Side-chain replacements in a nanobody modelled against an SH3 domain-containing protein

The starting design was a 119-residue nanobody (VHH) set against an SH3 domain-containing protein from Enterobacterales. Residues were numbered sequentially along each chain, not by an antibody scheme. All structures and effects on binding were computed, and none was measured.

Target: MKALIILLLSFSPMISHAEDYCSSVSDKADTERAIIPSSDSGYKVSGKGRAYFYSAPDEKCAIKNLFIIPGDLVNASADYNNYTYIMYFTKDGKDVEGWVKSNQLTPTGTGIGPSDNN

Starting design: QVQLQESGGGLVQSGGSLRLSCAASRNASRIRSMGWYRQAPGNQRELVASILKDGLIYYVDSVKGRFTISRDIAENTVYLQMNSLNPEDTAVYYCKGIAPPGGYFVDYWGKGTQVTVSS

The nanobody sat with CDR1 against an acidic target helix, pairing Arg30 and Arg32 with target Asp27 and Asp30. CDR2 lay across target strands bearing Ser77, Tyr85, Met87 and Phe89. Binder Tyr37, Ser50 and Lys96 converged on target Asp95, while CDR3 reached target Glu19, Ser55, Ile63 and Glu97.

Mutant 1. Replacing arginine 32 with phenylalanine and proline 100 with serine appeared highly detrimental to predicted binding. The mutant could not be placed reliably. Phenylalanine could supply neither Arg32's salt bridge to target Asp30 nor its hydrogen bond to target Tyr85, a plausible cost, whereas Pro100 had only grazed target Ser55.

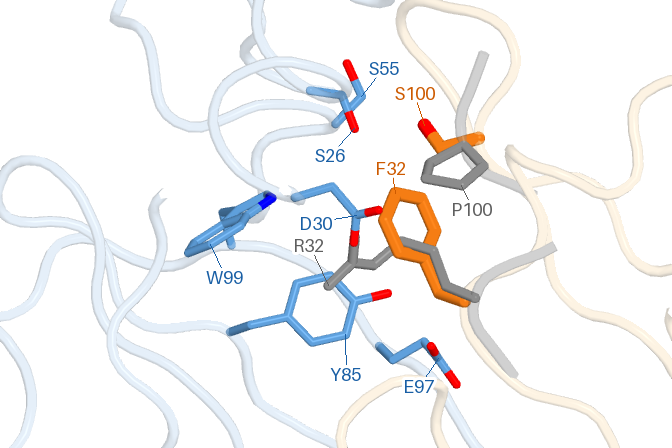
Arginine 32 to phenylalanine and proline 100 to serine near target Asp30, Ser55 and Tyr85, with old side chains gray, new ones orange and target residues blue. Here and below, any dashes link polar atoms that lie close in one sampled model; the discussion ignores those that don't recur across predictions.

Mutant 2. Once aspartate 54 was changed to leucine, glycine 103 to arginine and tyrosine 104 to threonine, the binder was expected to grip far more loosely than the best design so far. Its position was uncertain. The replaced residues had provided a salt bridge to target Arg33 and hydrogen bonds to target Ser77, Ser55 and Glu19, so several losses could have contributed.

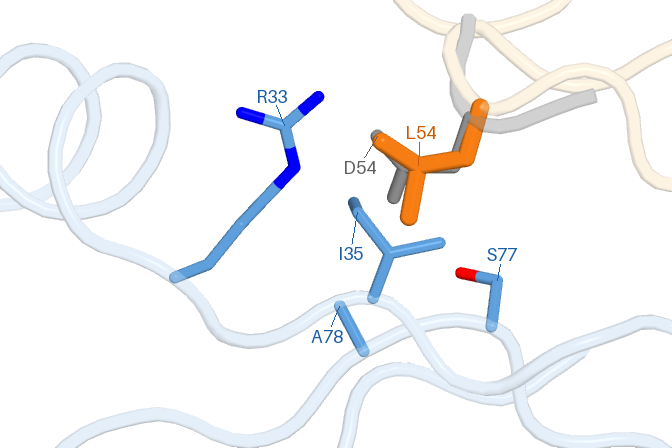
Aspartate 54 to leucine, laid onto the earlier design's pose, beside target Arg33, Ile35 and Ser77.

Mutant 3. In silico, the affinity of the mutant carrying aspartate 54 to serine and proline 100 to glycine declined. No dependable arrangement emerged. Serine lacked the charge to pair with target Arg33, and glycine may have loosened CDR3.

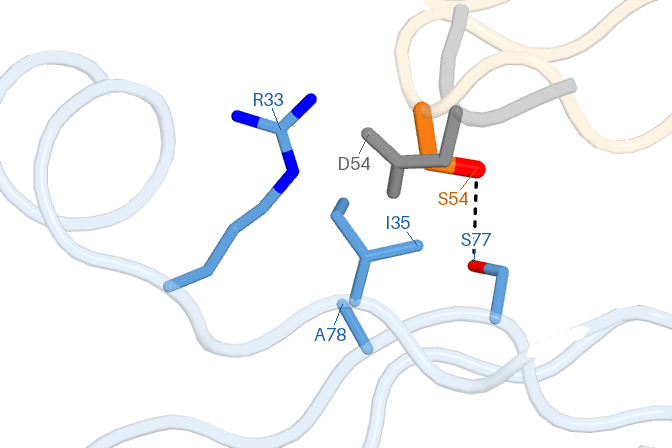
Aspartate 54 to serine beside target Arg33, Ile35 and Ser77.

Mutant 4. When aspartate 54 to serine was introduced with proline 100 to arginine, predicted binding declined sharply. The placement was again unresolved. Only position 100 differed from mutant 3, suggesting that arginine suited it less well than glycine.

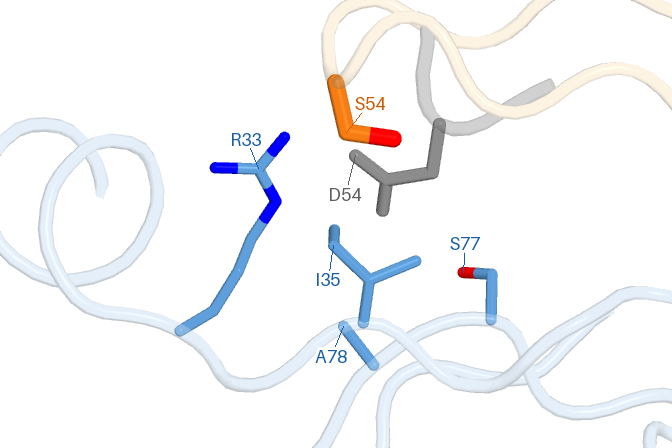
Aspartate 54 to serine with target Arg33, Ser77 and Ala78.

Mutant 5. What alanine 28 to serine, aspartate 54 to glutamate and isoleucine 98 to valine did together was greatly boost predicted binding. Glu54 retained the bonds to target Arg33 and Ser77, despite nearing the like-charged target Asp30. Binder Lys53 gained a salt bridge to that aspartate, while binder Arg32 lost its hydrogen bond to target Tyr85. The longer acid may have settled CDR2 more favorably, though its effect was not isolated. Val98 still rested against target Glu97, and Ser28 made no lasting contact. All three replacements were carried forward.

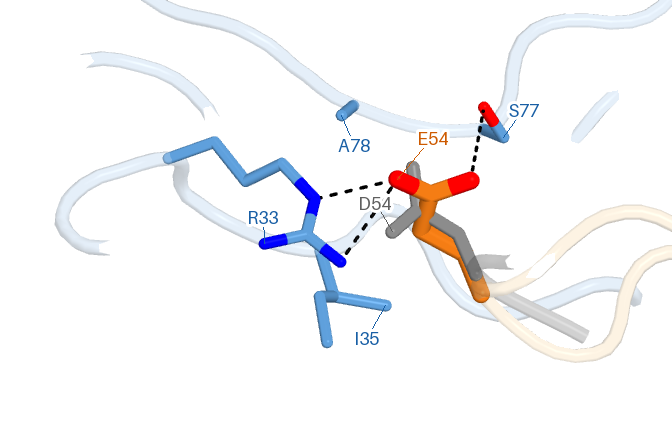
Aspartate 54 to glutamate beside target Arg33, Ile35 and Ser77.

Mutant 6. Glycine 55 to isoleucine with tyrosine 59 to tryptophan merited attention because it severely impaired modelled binding. Ile55 pressed against target Arg33 and Ile35, and Trp59 gave up the tyrosine's contact with target Asn117. The nanobody shifted, and its Tyr37 and Leu47 lost hydrogen bonds to the backbone of target Asp95 and Gly93. The added bulk may have displaced it.

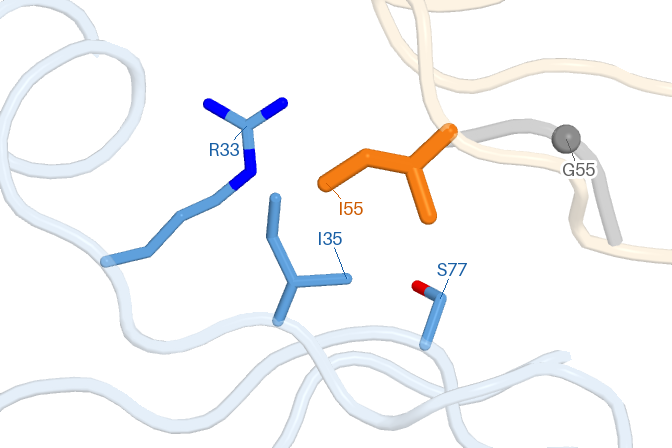
Glycine 55 to isoleucine near target Arg33, Ile35 and Ser77.

Mutant 7. Replacing glycine 102 with leucine and tyrosine 104 with isoleucine appeared very harmful to predicted binding. Leu102 lay against target Glu19, which the glycine had only brushed. Ile104, like Tyr104 in the best design so far, made only glancing contact. A greasy side chain beside an acid, or lost loop flexibility, may have mattered, but the contacts did not account for so large a fall.

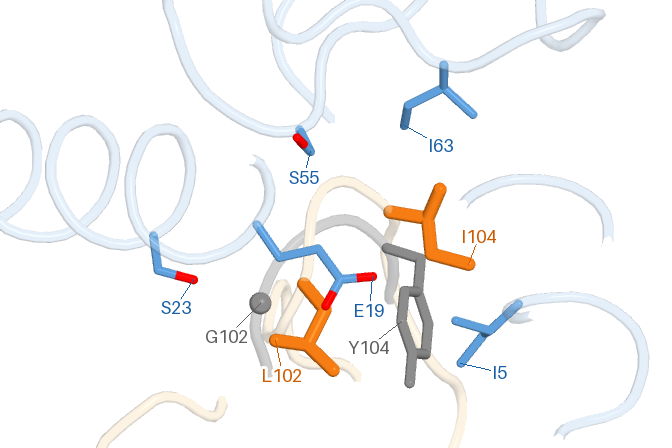
Glycine 102 to leucine and tyrosine 104 to isoleucine near target Glu19, Ser55 and Ile63.

Mutant 8. With glutamate 54 changed to phenylalanine, glycine 55 to arginine and valine 98 to leucine, the binder was predicted to hold the target much more loosely. No trustworthy complex was obtained. The acid that had paired with target Arg33 was gone and a positive charge stood next to its position, probably a poor match for that patch.

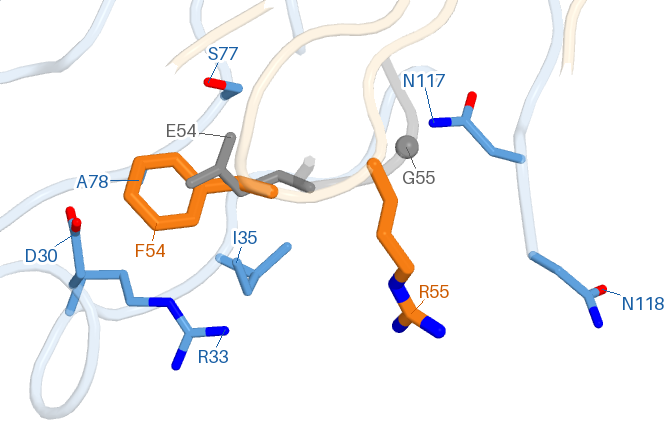
Glutamate 54 to phenylalanine and glycine 55 to arginine near target Asp30, Arg33 and Ile35.

Mutant 9. The computed affinity of the mutant with serine 29 to threonine and tyrosine 59 to serine was on par with the best design so far. Position 29 lost a faint contact with target Asp30, and position 59 left target Asn117. Both contacts seemed dispensable, and neither replacement was kept.

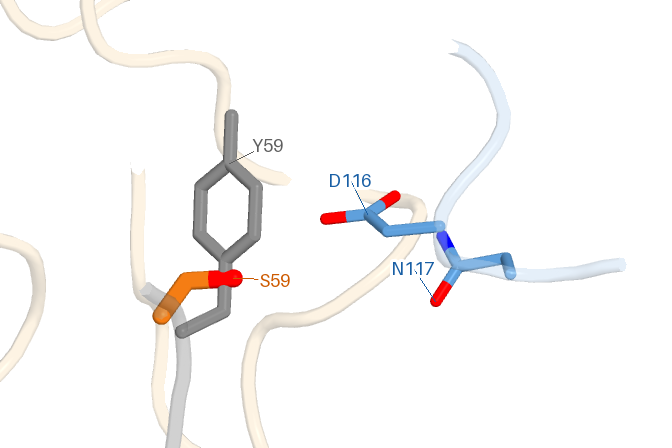
Tyrosine 59 to serine near target Asp116 and Asn117.

Mutant 10. When tyrosine 104 to glutamate and phenylalanine 105 to methionine were introduced, predicted binding improved. Glu104 only skimmed target Ser55 and Ile63. Met105 leaned on both but lacked the phenylalanine's contacts with target Tyr85, Glu97 and Gly98. A flexible chain may have fitted more easily than a ring, although the contacts alone did not explain the gain. Both replacements were carried forward.

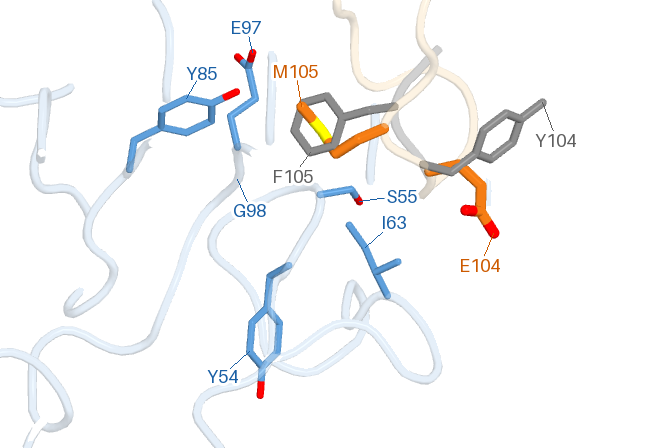
Phenylalanine 105 to methionine and tyrosine 104 to glutamate near target Ser55, Ile63 and Tyr85.

Mutant 11. The effect of valine 98 to threonine and methionine 105 to leucine was to leave modelled binding about as it was. Thr98 added a hydrogen bond to target Glu97, Leu105 met target Ser55, Ile63 and Glu97, and the binder's Pro100 backbone bonded to target Ser23. The new hydrogen bonds may merely have replaced bonds to water. Neither replacement was kept.

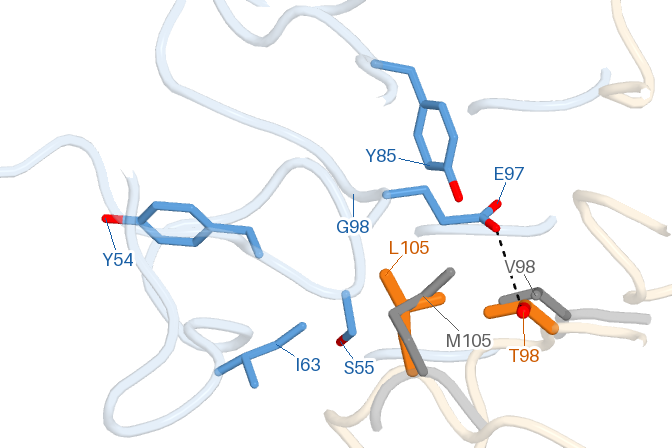
Methionine 105 to leucine and valine 98 to threonine near target Ser55, Ile63 and Glu97.

Mutant 12. Isoleucine 57 to valine with tyrosine 58 to lysine was notable because it did not appreciably move predicted binding. Position 57 stayed in slight contact with target Ile112. Lys58 lay against target Phe89 as the tyrosine had, its hydrocarbon stem presumably standing in for the ring. The best design so far was unchanged.

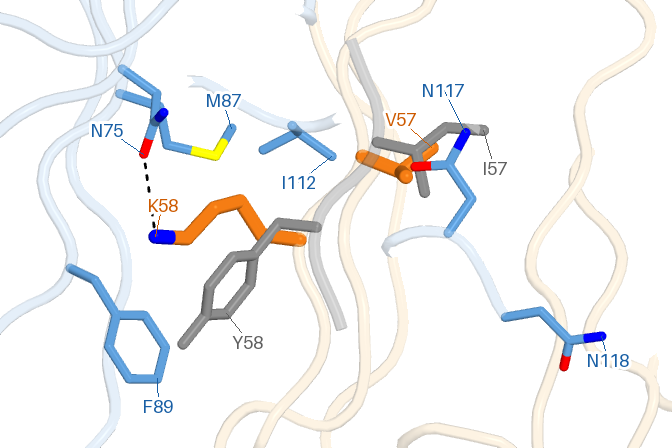
Tyrosine 58 to lysine and isoleucine 57 to valine near target Phe89 and Ile112.

Mutant 13. Replacing glycine 103 with threonine and methionine 105 with phenylalanine appeared detrimental to predicted binding. Thr103 made only light contacts, and the backbone hydrogen bond to target Ser55 passed from binder position 103 to Gly102. Phe105 regained target Tyr85 and Gly98, while binder Tyr59 left target Asn117. The decline was consistent with a preference for methionine at 105 but did not isolate it.

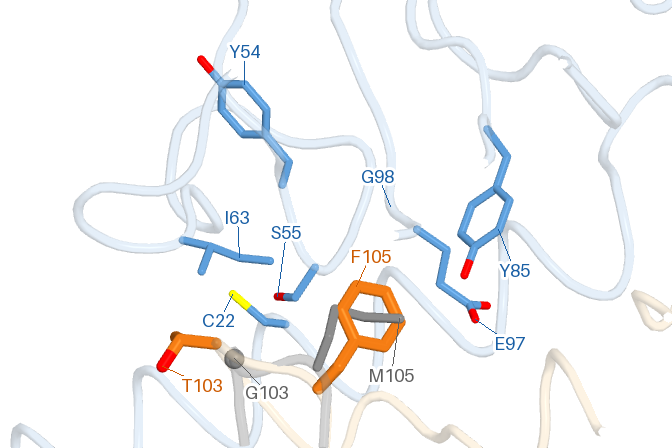
Methionine 105 to phenylalanine and glycine 103 to threonine near target Ser55, Ile63 and Tyr85.

Mutant 14. Once leucine 52 became tyrosine and glutamate 54 became isoleucine, the expected grip was far looser. Tyr52 left target Tyr85, reached target Phe89 and Glu97, and hydrogen-bonded to target Asp95. Ile54 touched target Ser77 but forfeited the hydrogen bond to it and the salt bridge to target Arg33, losses that probably outweighed the new contacts.

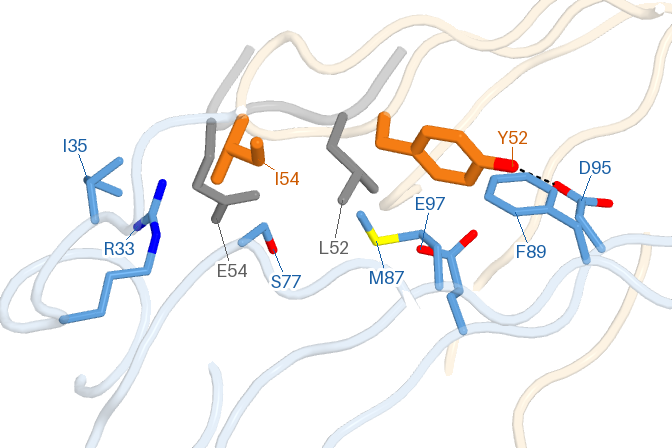
Glutamate 54 to isoleucine and leucine 52 to tyrosine near target Arg33, Ser77, Met87 and Asp95.

Mutant 15. In silico, affinity fell steeply with glycine 55 to tryptophan and tyrosine 59 to glutamate. Trp55 lodged against target Ile35, binder Glu54 no longer nestled against target Arg33, and Glu59 left target Asn117. Because mutant 9 had tolerated losing that last contact, crowding at 55 was the likelier cause, though the new charge at 59 could have contributed.

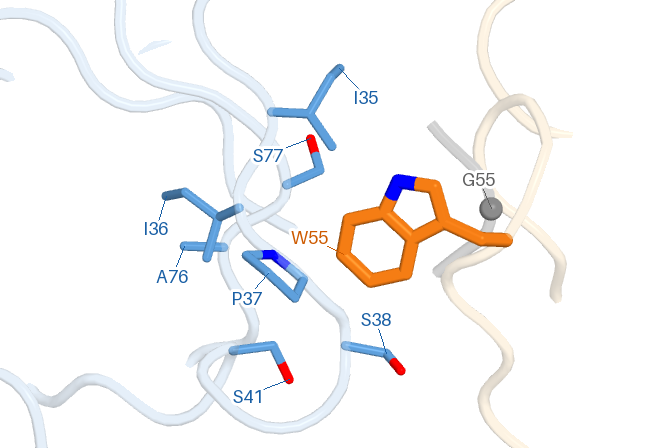
Glycine 55 to tryptophan near target Ile35, Ser38 and Ser77.

Mutant 16. When proline 101 to valine and glycine 103 to threonine were introduced, modelled binding improved. Val101 lost the proline's faint contact with target Ser23, while Thr103 settled against target Cys61. Binder Gly102 took over the backbone bond to target Ser55, and Met105 extended to target Tyr85 and Glu97. Thr103 had also appeared in mutant 13, so any benefit probably depended on its neighbors, here Val101 and Met105. Both replacements were carried forward.

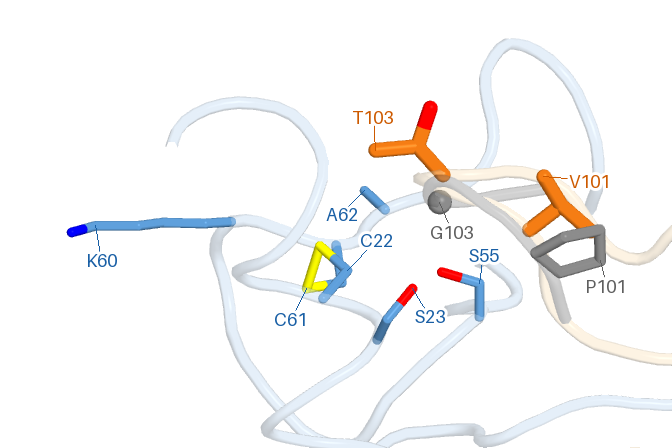
Glycine 103 to threonine and proline 101 to valine near target Ser23, Ser55 and Cys61.

Mutant 17. What serine 33 to asparagine and lysine 53 to histidine did was reduce predicted binding. Asn33 bonded to target Asp95 as well as Glu97, but binder Ser50 lost its own bond to that aspartate. His53 exchanged the salt bridge with target Asp30 for a hydrogen bond to target Arg33, probably a poor trade for a mostly uncharged side chain.

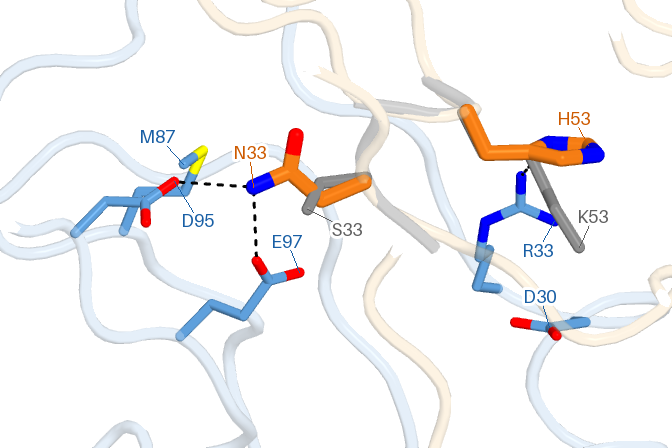
Serine 33 to asparagine and lysine 53 to histidine near target Asp30, Arg33, Asp95 and Glu97.

Mutant 18. Glutamate 54 to asparagine with threonine 103 to glycine merited attention because it greatly weakened predicted binding. Asn54 bonded to the backbone of target Ser77 but lost target Arg33. Gly103 only brushed target Cys61, and binder Ser50 and Pro100 let go of target Asp95 and Ser55. Since earlier best designs had carried Gly103, the missing charge at 54 was the likelier main cause.

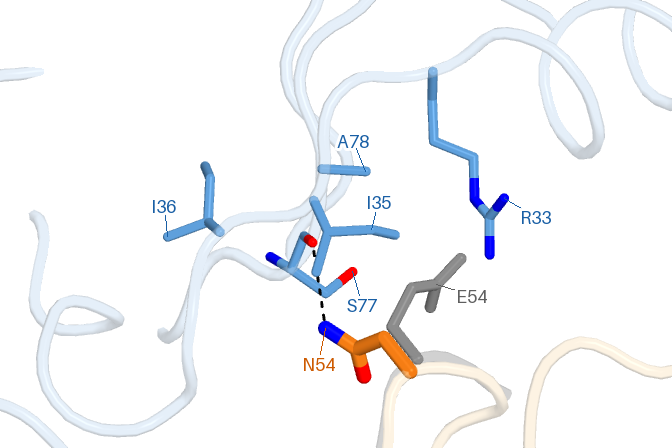
Glutamate 54 to asparagine beside target Arg33, Ile35 and Ser77.

Mutant 16 was the best design overall, with a confidently modelled interface and much stronger predicted binding than the starting design. It carried Ser28, Glu54, Val98, Val101, Thr103, Glu104 and Met105.

Final design: QVQLQESGGGLVQSGGSLRLSCAASRNSSRIRSMGWYRQAPGNQRELVASILKEGLIYYVDSVKGRFTISRDIAENTVYLQMNSLNPEDTAVYYCKGVAPVGTEMVDYWGKGTQVTVSS

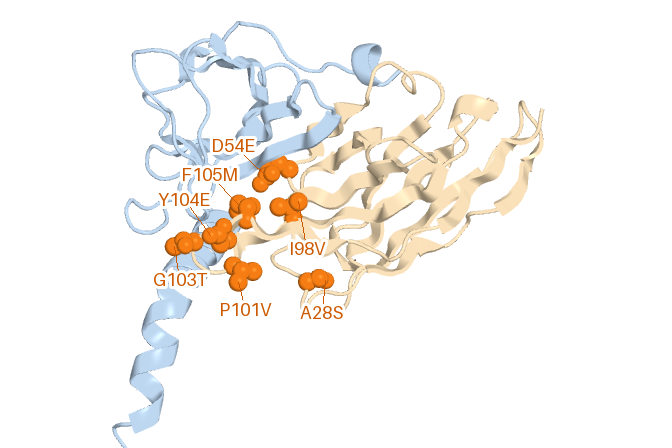
The final complex, with the target pale blue, the binder pale orange and side chains that differ from the start as orange spheres.

The predictions favored an acid at binder position 54, glutamate in the best design, facing target Arg33 and Ser77. They also favored positive binder side chains at 32 and 53, facing target Asp30. Binder Arg30 paired with target Asp27, Tyr37, Ser50 and Lys96 held target Asp95, and Ser33 bonded to target Glu97. Binder Leu47, Leu52 and Leu56 covered the target strands. Of these supporting residues, only Ser33 and Leu52 were varied.

In the binder's CDR3, the predictions favored valine or threonine at 98, methionine or leucine at 105 against target Ser55 and Ile63, and Thr103 together with Val101. Binder positions 29 and 57 to 59 tolerated some change. The predictions disfavored uncharged residues at 54, bulk in place of Gly55 and, less certainly, replacing Pro100 or Gly102. Because every mutant combined replacements, each single-position preference remained an inference.